Reshaping a nanobody against an AlpA family regulator

Our target is an AlpA family phage regulatory protein from Variovorax, and the site we care about spans strands and neighbouring loops.

Here is the target: MFNSETVHMQAPPVLKAAPGDRFLRIQEVERRVCLKKSAIYARMSAGKFPRSVSLGRRCTVWLKSSIDAWIVEQVDSANGVNARSPKLTETQASEV

And here is our starting nanobody: EVQLVESGGGLVQPGGSLRLSCAASGFSLSNYLMGWFRQAPGQEREFVALILFAEDVSDYEDSAKGRFTISRDNAKNTVYLQMNSLKPEDTGVYFCAALSISPQTMTDFQYWGQGTQVTVSS

Predicted structure:
Amino acid sequence: MFNSETVHMQAPPVLKAAPGDRFLRIQEVERRVCLKKSAIYARMSAGKFPRSVSLGRRCTVWLKSSIDAWIVEQVDSANGVNARSPKLTETQASEV
Amino acid sequence: EVQLVESGGGLVQPGGSLRLSCAASGFSLSNYLMGWFRQAPGQEREFVALILFAEDVSDYEDSAKGRFTISRDNAKNTVYLQMNSLKPEDTGVYFCAALSISPQTMTDFQYWGQGTQVTVSS
Repeated sequence: MFNSETVHMQAPPVLKAAPGDRFLRIQEVERRVCLKKSAIYARMSAGKFPRSVSLGRRCTVWLKSSIDAWIVEQVDSANGVNARSPKLTETQASEV
Repeated sequence: EVQLVESGGGLVQPGGSLRLSCAASGFSLSNYLMGWFRQAPGQEREFVALILFAEDVSDYEDSAKGRFTISRDNAKNTVYLQMNSLKPEDTGVYFCAALSISPQTMTDFQYWGQGTQVTVSS
């Protein structure tokens, strides 16, 4: 059974705080990603959208940084199915 | 191991103030999202305030904005909720909760304190 090894690079952007971050509610997420709430939750169920933090049955937030990373990834994918950044980018960036 | 202990609850008159504390032991809060929640009798638990501990970034439920302030103290590994202009509607048990921020983890709060009672009575 394939666990994190095989799907690591294909997992949605993870919940990771960044300097200058903030919380986004569903209305602002809809605006930023140009998707309606139903499409957002469908993508989340399929593992194709950043995970949210549940604050209760009727209250959910996302980290802005998670949404921003997902948007960038979508733009890269729109240039082609294999437009995802190679691992070189990560390795080259941390030469120090 | 991981333990959250709330304190600072009590009985106050409308318009009064209380400061709640949530002390964490067994772990550092620096990699955690912390929240305050409250539950009135017969009601569902509701979100009050949220803080990204390392970044000191916060958010509030609409009814708490302008009246409540969530804050943190790194040295004491503690989160606070300063509650001003308290109303009877603020009455309930207040819970502190923690969620580890990491790749691939669930995004529901993992650790909960036992709660501290806040009663705002006229």

Numbering runs sequentially along each chain, not by an antibody scheme. Every structure and binding outcome here is computed rather than measured.

The target offers a hydrophobic patch, F23, V53, L55 and L63, with arginines such as R25 and R51 around it. The nanobody meets it with its binding loops, CDR1 to CDR3, and some framework residues. Each variant is made from the best design so far, which we call the baseline, and every replacement is in the binder.

We begin with D59N and P103G. In CDR2, D59 rests on target F23 and forms a salt bridge with R25; in CDR3, P103 only grazes target V14. Carrying this pair, the modelled complex appears far less stable than the baseline. No reliable pose emerges. Asparagine cannot keep the charge pairing and glycine loosens a loop, so either could be responsible.

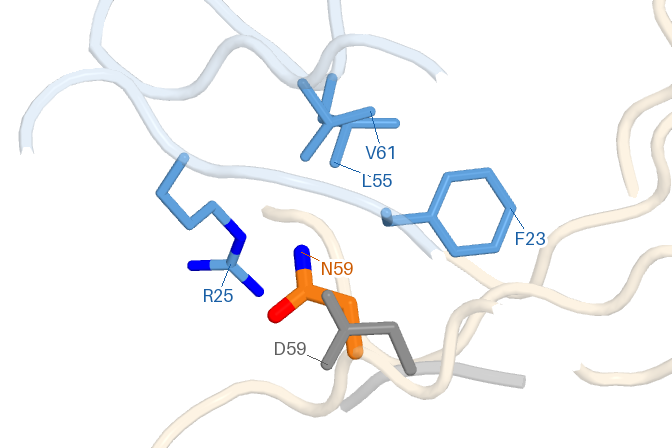
D59N beside target F23 and R25, with the old side chain gray, the new one orange and target residues blue. The close-ups each come from a single predicted structure, whose polar contacts are dashed; the discussion ignores those that don't recur across predictions.

Next come L52M and V57F, both in CDR2. L52 lies against target A17, F23 and L63, and V57 against target D21 and R22. Next to the baseline, this variant is predicted to bind far worse. Its placement is uncertain; perhaps the longer methionine or the bulky ring crowds the interface.

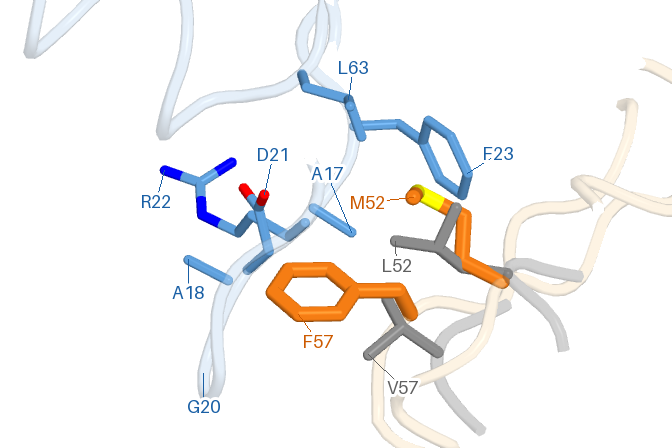
V57F and L52M near target A17, D21, R22, F23 and L63.

Now take V57L with T107S. V57 touches target D21 and R22, while T107 in CDR3 touches target R51 and S52 and hydrogen bonds to S54, backbone to backbone. Grafting these onto the baseline leaves its predicted grip about unchanged, so we keep neither. Leucine adds contact with target F23; serine retains the backbone bond but loses the packing. The two effects may cancel.

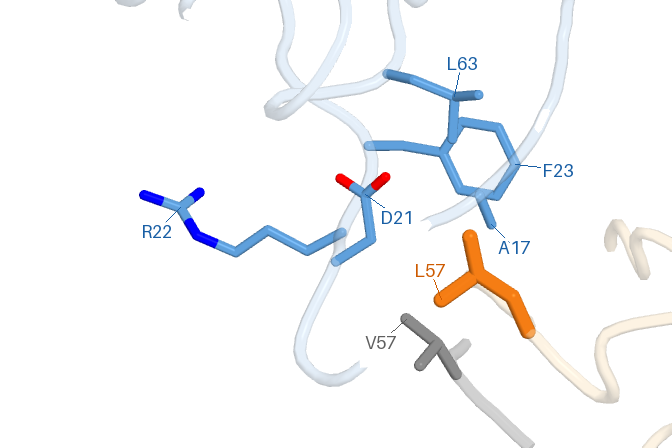
V57L beside target D21, R22 and F23.

Consider L33N and L50H. L33 in CDR1 contacts target F23 and V53, and L50 in CDR2 contacts target F23 and L55. For this pair, computed binding is much lower. There is no dependable pose to inspect, but burying polar groups against a hydrophobic patch is probably costly.

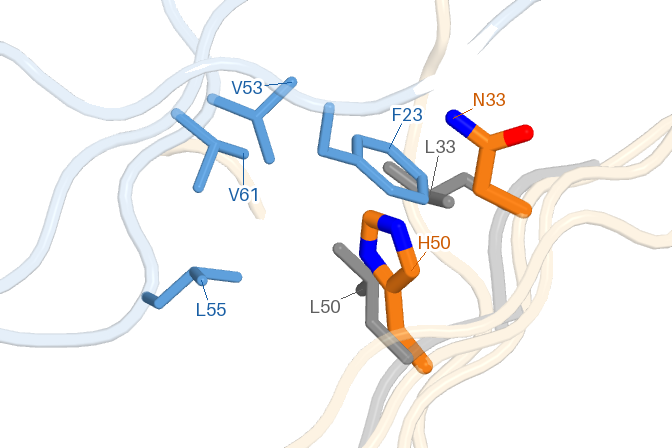
L50H and L33N facing target F23, V53 and L55.

What about L50F with T105R? L50 sits on target F23 and L55, and T105 in CDR3 just brushes target R51. With these replacements, the predicted complex looks far less stable. The binder finds no convincing position. The ring may be too large, or the new arginine may be repelled by target R51.

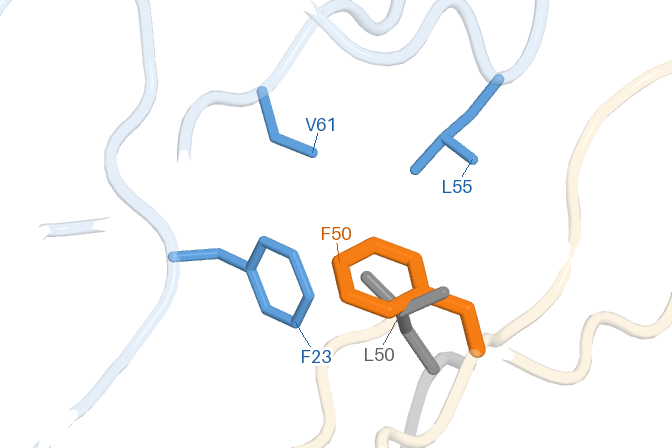
L50F near target F23, L55 and V61.

Within CDR3, we try S102G and F109S. S102 skims target L15, whereas F109 covers target V53 and L55. Compared with the baseline, the variant is expected to bind far worse. Its pose is unresolved. Losing the ring's hydrophobic surface is a plausible cause, though glycine's flexibility could contribute.

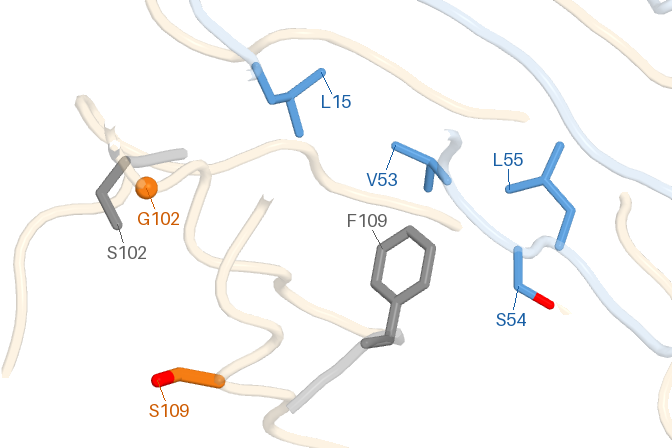
F109S and S102G with target L15, V53 and L55.

In the same loop come S100D and I101T. S100 has no consistent target contact, and I101 leans on target L15. Adding these to the baseline improves its predicted grip, and this becomes our baseline. Both new residues make backbone hydrogen bonds with target R51, and T101 still touches target L15. Binder V57 gains target A17 and F23, while binder L33 leaves target F23 and binder T107 leaves target S52. The new bonds may anchor CDR3, and an acid should suit an arginine's surroundings, but we cannot divide the credit.

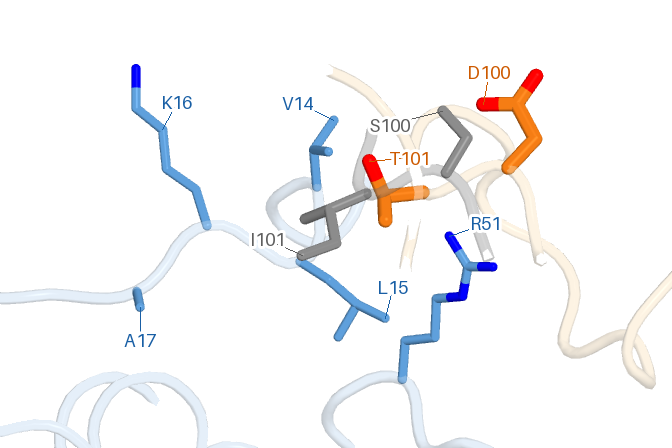
I101T and S100D beside target L15 and R51.

Now we introduce Q104P and M106P, where the old residues lightly touch target R51 and S52, respectively. For these prolines, predicted binding is roughly steady, and the baseline stays. Neither holds a lasting contact, although binder P103 now reaches target P12. This stretch seems to tolerate a stiffer backbone.

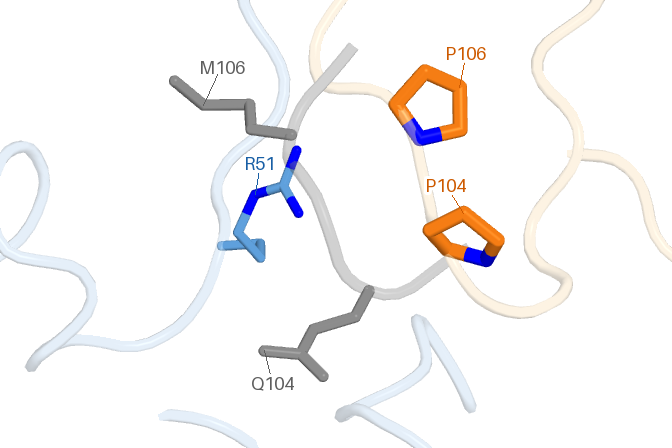
M106P and Q104P near target R51.

Next are L99G and F109Y in CDR3. Both old side chains rest on target V53, and F109 also meets target L55. Carrying them, the modelled complex appears much less stable than the baseline. With no trustworthy pose, we can only suggest that glycine leaves a cavity or that tyrosine's hydroxyl suits the patch poorly.

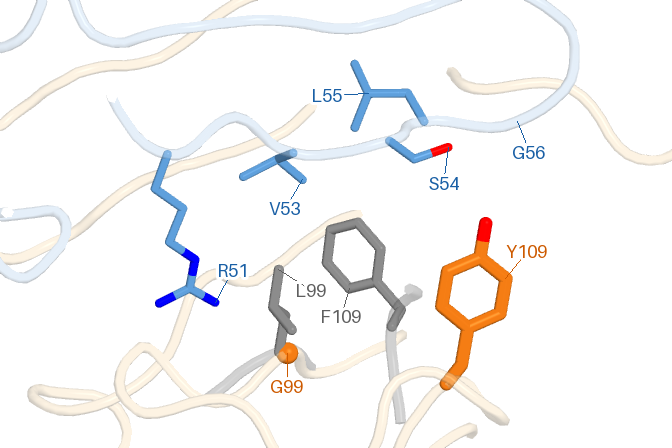
F109Y and L99G around target V53, S54 and L55.

We turn to D59E with Q104P. D59 contacts target F23 and pairs with R25; Q104 grazes target R51. Next to the baseline, this variant is predicted to bind better, so both replacements go forward. E59 preserves the packing and salt bridge, P104 settles against target P12, and binder V57 lets go of target D21. The proline's contact or the longer acid might explain the gain.

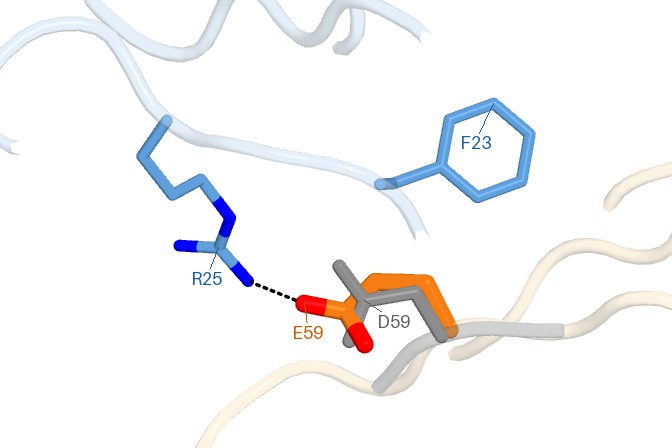
D59E beside target F23 and R25.

Then come L52V and S102Y. L52 currently touches target F23 and L63, while S102 hardly reaches target V14 and R51. Grafting these on greatly loosens the predicted grip. Valine keeps target F23 but not L63, and tyrosine lies against target V14. Binder P104 loses target P12, and binder F109 loses target L55. The new peripheral contact apparently cannot make up for thinner hydrophobic packing.

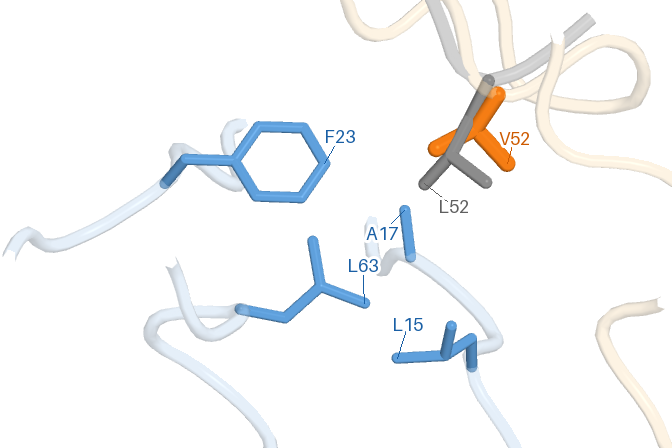
L52V near target A17, F23 and L63.

Now pair L33I with L50F. L33 touches target V53, and L50 touches target F23 and L55. Here, computed binding is far lower. No clear pose results, although both replacements are hydrophobic. Both variants containing L50F have fared badly, which suggests that shape matters, but neither tests it alone.

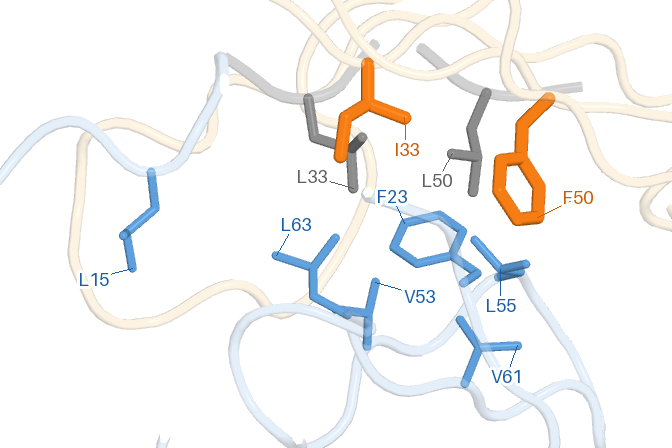
L50F and L33I facing target F23, V53 and L55.

Next we combine E59D with M106S. E59 meets target F23 and R25, and M106 by now makes a backbone hydrogen bond with target R51. With this pair, the modelled complex appears more stable, and it becomes the baseline. Both positions keep their interactions. Binder P103, T105 and T107 gain packing against target V14, R51 and S52, respectively, while binder P103 loses a backbone bond to target R51 and binder P104 leaves target P12. This design differs from the earlier double proline variant only at 106, so serine seems preferable to proline there, perhaps by letting the loop settle closer.

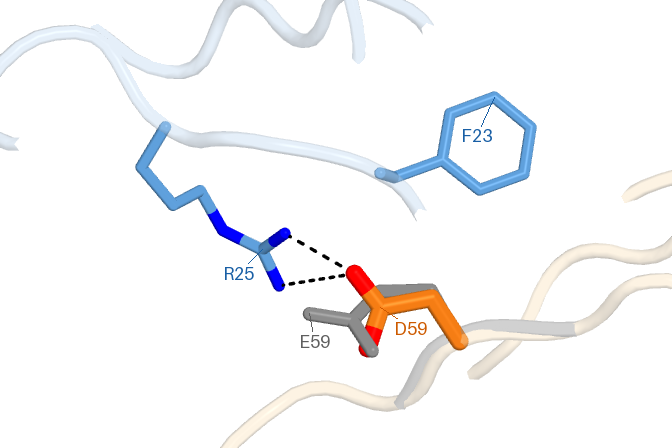
E59D beside target F23 and R25.

From here we try L33Y and T107V. L33 lies on target V53; T107 touches target S52 and bonds to the S54 backbone. Against the baseline, the variant is expected to bind far worse. It cannot be placed reliably. Tyrosine may overfill the leucine's space, though losing threonine's hydroxyl could also matter.

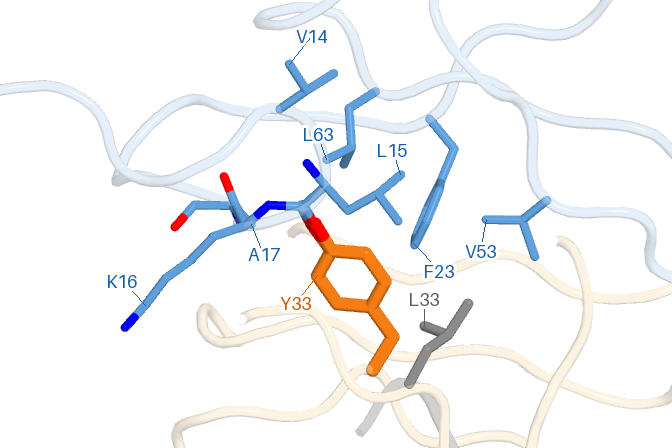
L33Y among target L15, F23, V53 and L63.

Consider D100E and T101M. Both old residues make backbone hydrogen bonds with target R51, and T101 also holds target L15 through packing and a bond between backbones. Putting these into the baseline sharply weakens its predicted grip. The pose shifts: E100 has no stable contact, and M101 touches target L15 and L63 without those bonds. Binder L33 regains target F23, but packing against target A17, V14 and R51 is reduced. The longer side chains probably unseat the loop.

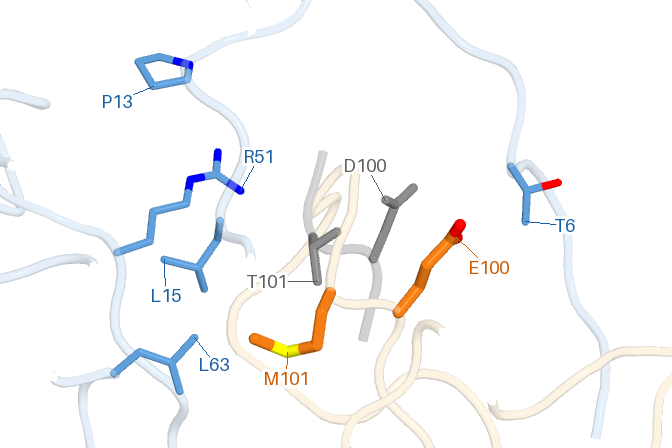
T101M and D100E near target L15, R51 and L63.

Now come S58F and P103M. S58 in CDR2 brushes target F23, and P103 rests on target V14. For this pair, predicted binding is lower. F58 still scarcely touches the target, M103 trades target V14 for a backbone bond to R51, and binder T105 loses its packing on that arginine. Proline may have been holding a useful loop shape.

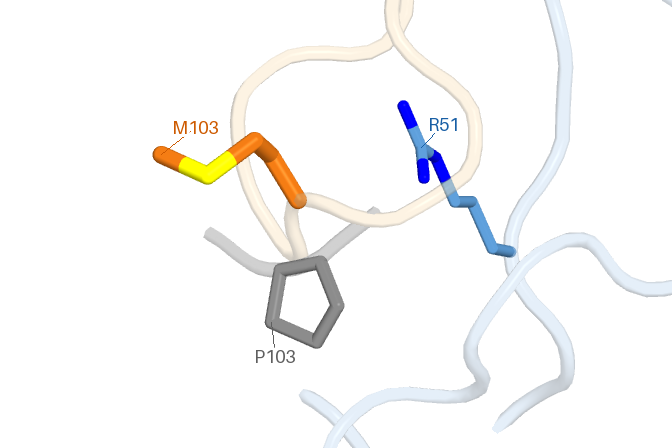
P103M beside target R51.

Take L50V with F109L. L50 contacts target F23 and L55, and F109 contacts target V53 and L55. With both, the computed complex appears far less stable. Valine keeps its partners, but L109 merely grazes target S54. Despite some new packing elsewhere, binder D100 loses its bond to target R51, and binder T101 its bond to target L15. The contacts point toward the missing ring, without proving it the cause.

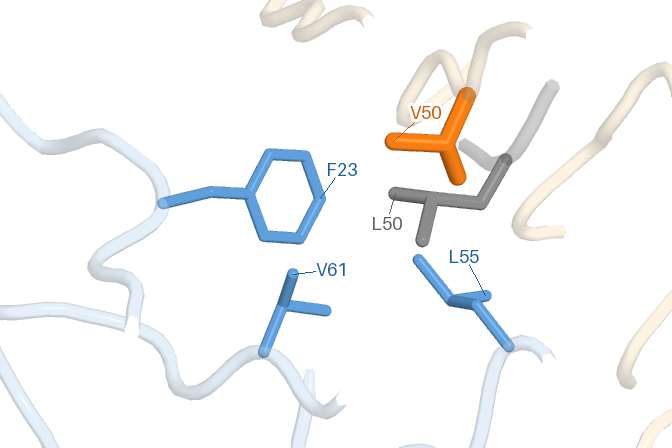
L50V near target F23, L55 and V61.

What about L52Y and L99Y? L52 sits against target A17, F23 and L63, and L99 against target V53. Next to the baseline, this variant is predicted to bind much worse. It adopts a different pose, with Y52 on target R22 and F23, and Y99 on target F23, V53 and L63. The original arrangement probably lacks room for one or both rings.

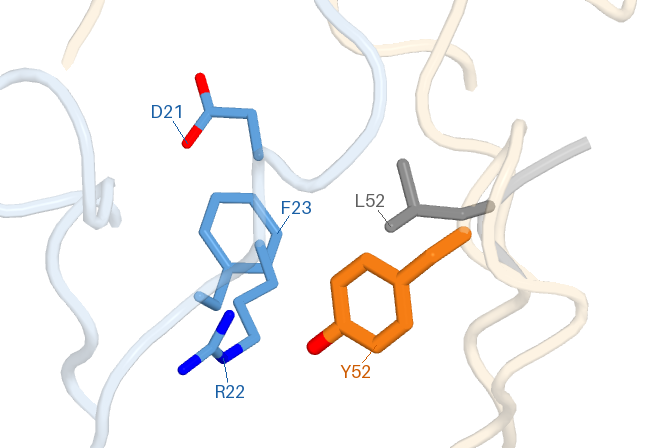
L52Y beside target D21, R22 and F23.

We also try E55G and P103I. E55 in CDR2 touches target A17, and P103 touches target V14. Grafting these onto the baseline loosens its predicted grip. Glycine hardly reaches target A17, and isoleucine exchanges target V14 for a backbone bond to R51. Binder V57 gains target R22, but binder T105 loses target R51. The resemblance to the P103M variant suggests a role for proline, though each had a companion replacement.

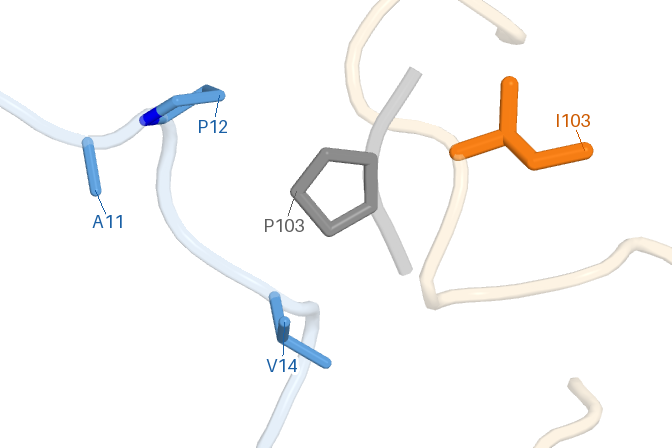
P103I near target A11, P12 and V14.

Our best design is therefore the one reached with E59D and M106S. It differs from the start by S100D, I101T, Q104P and M106S, all in CDR3, with position 59 back at aspartate. It is predicted to bind far better than the start, with moderate confidence in the modelled interface.

Here is its sequence: EVQLVESGGGLVQPGGSLRLSCAASGFSLSNYLMGWFRQAPGQEREFVALILFAEDVSDYEDSAKGRFTISRDNAKNTVYLQMNSLKPEDTGVYFCAALDTSPPTSTDFQYWGQGTQVTVSS

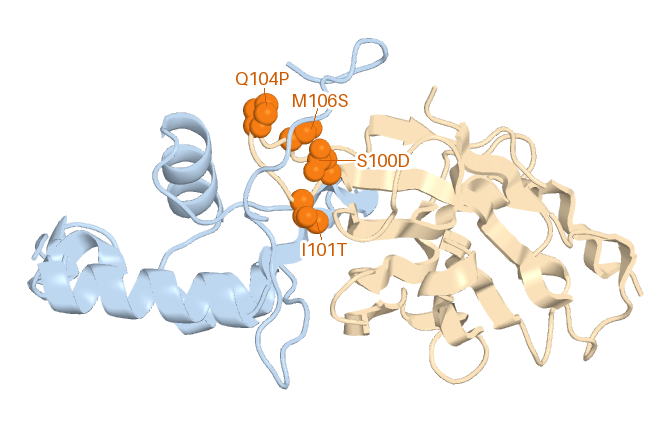
The whole final complex, target pale blue and binder pale orange, with side chains that differ from the start as orange spheres.

So what does this target want? The predictions favor a closely fitted hydrophobic core: binder leucines at 33, 50, 52 and 99 and phenylalanine at 109, supported by framework F37 and F47, covering target F23, V53, L55 and L63. Beside it, they favor an acid at binder 59, where either aspartate or glutamate pairs with target R25.

In CDR3, they favor short polar residues at 100, 101 and 106, with backbone hydrogen bonds to target R51 and, from T101, to target L15. Prolines at binder 103 and 104 fit that arrangement, and binder 107 pairs its backbone with target S54. Since replacements came in pairs, individual preferences remain inferences, but the predictions argue against shrinking the core, adding polar groups or larger rings to it, removing the charge at binder 59, or lengthening binder 100 and 101.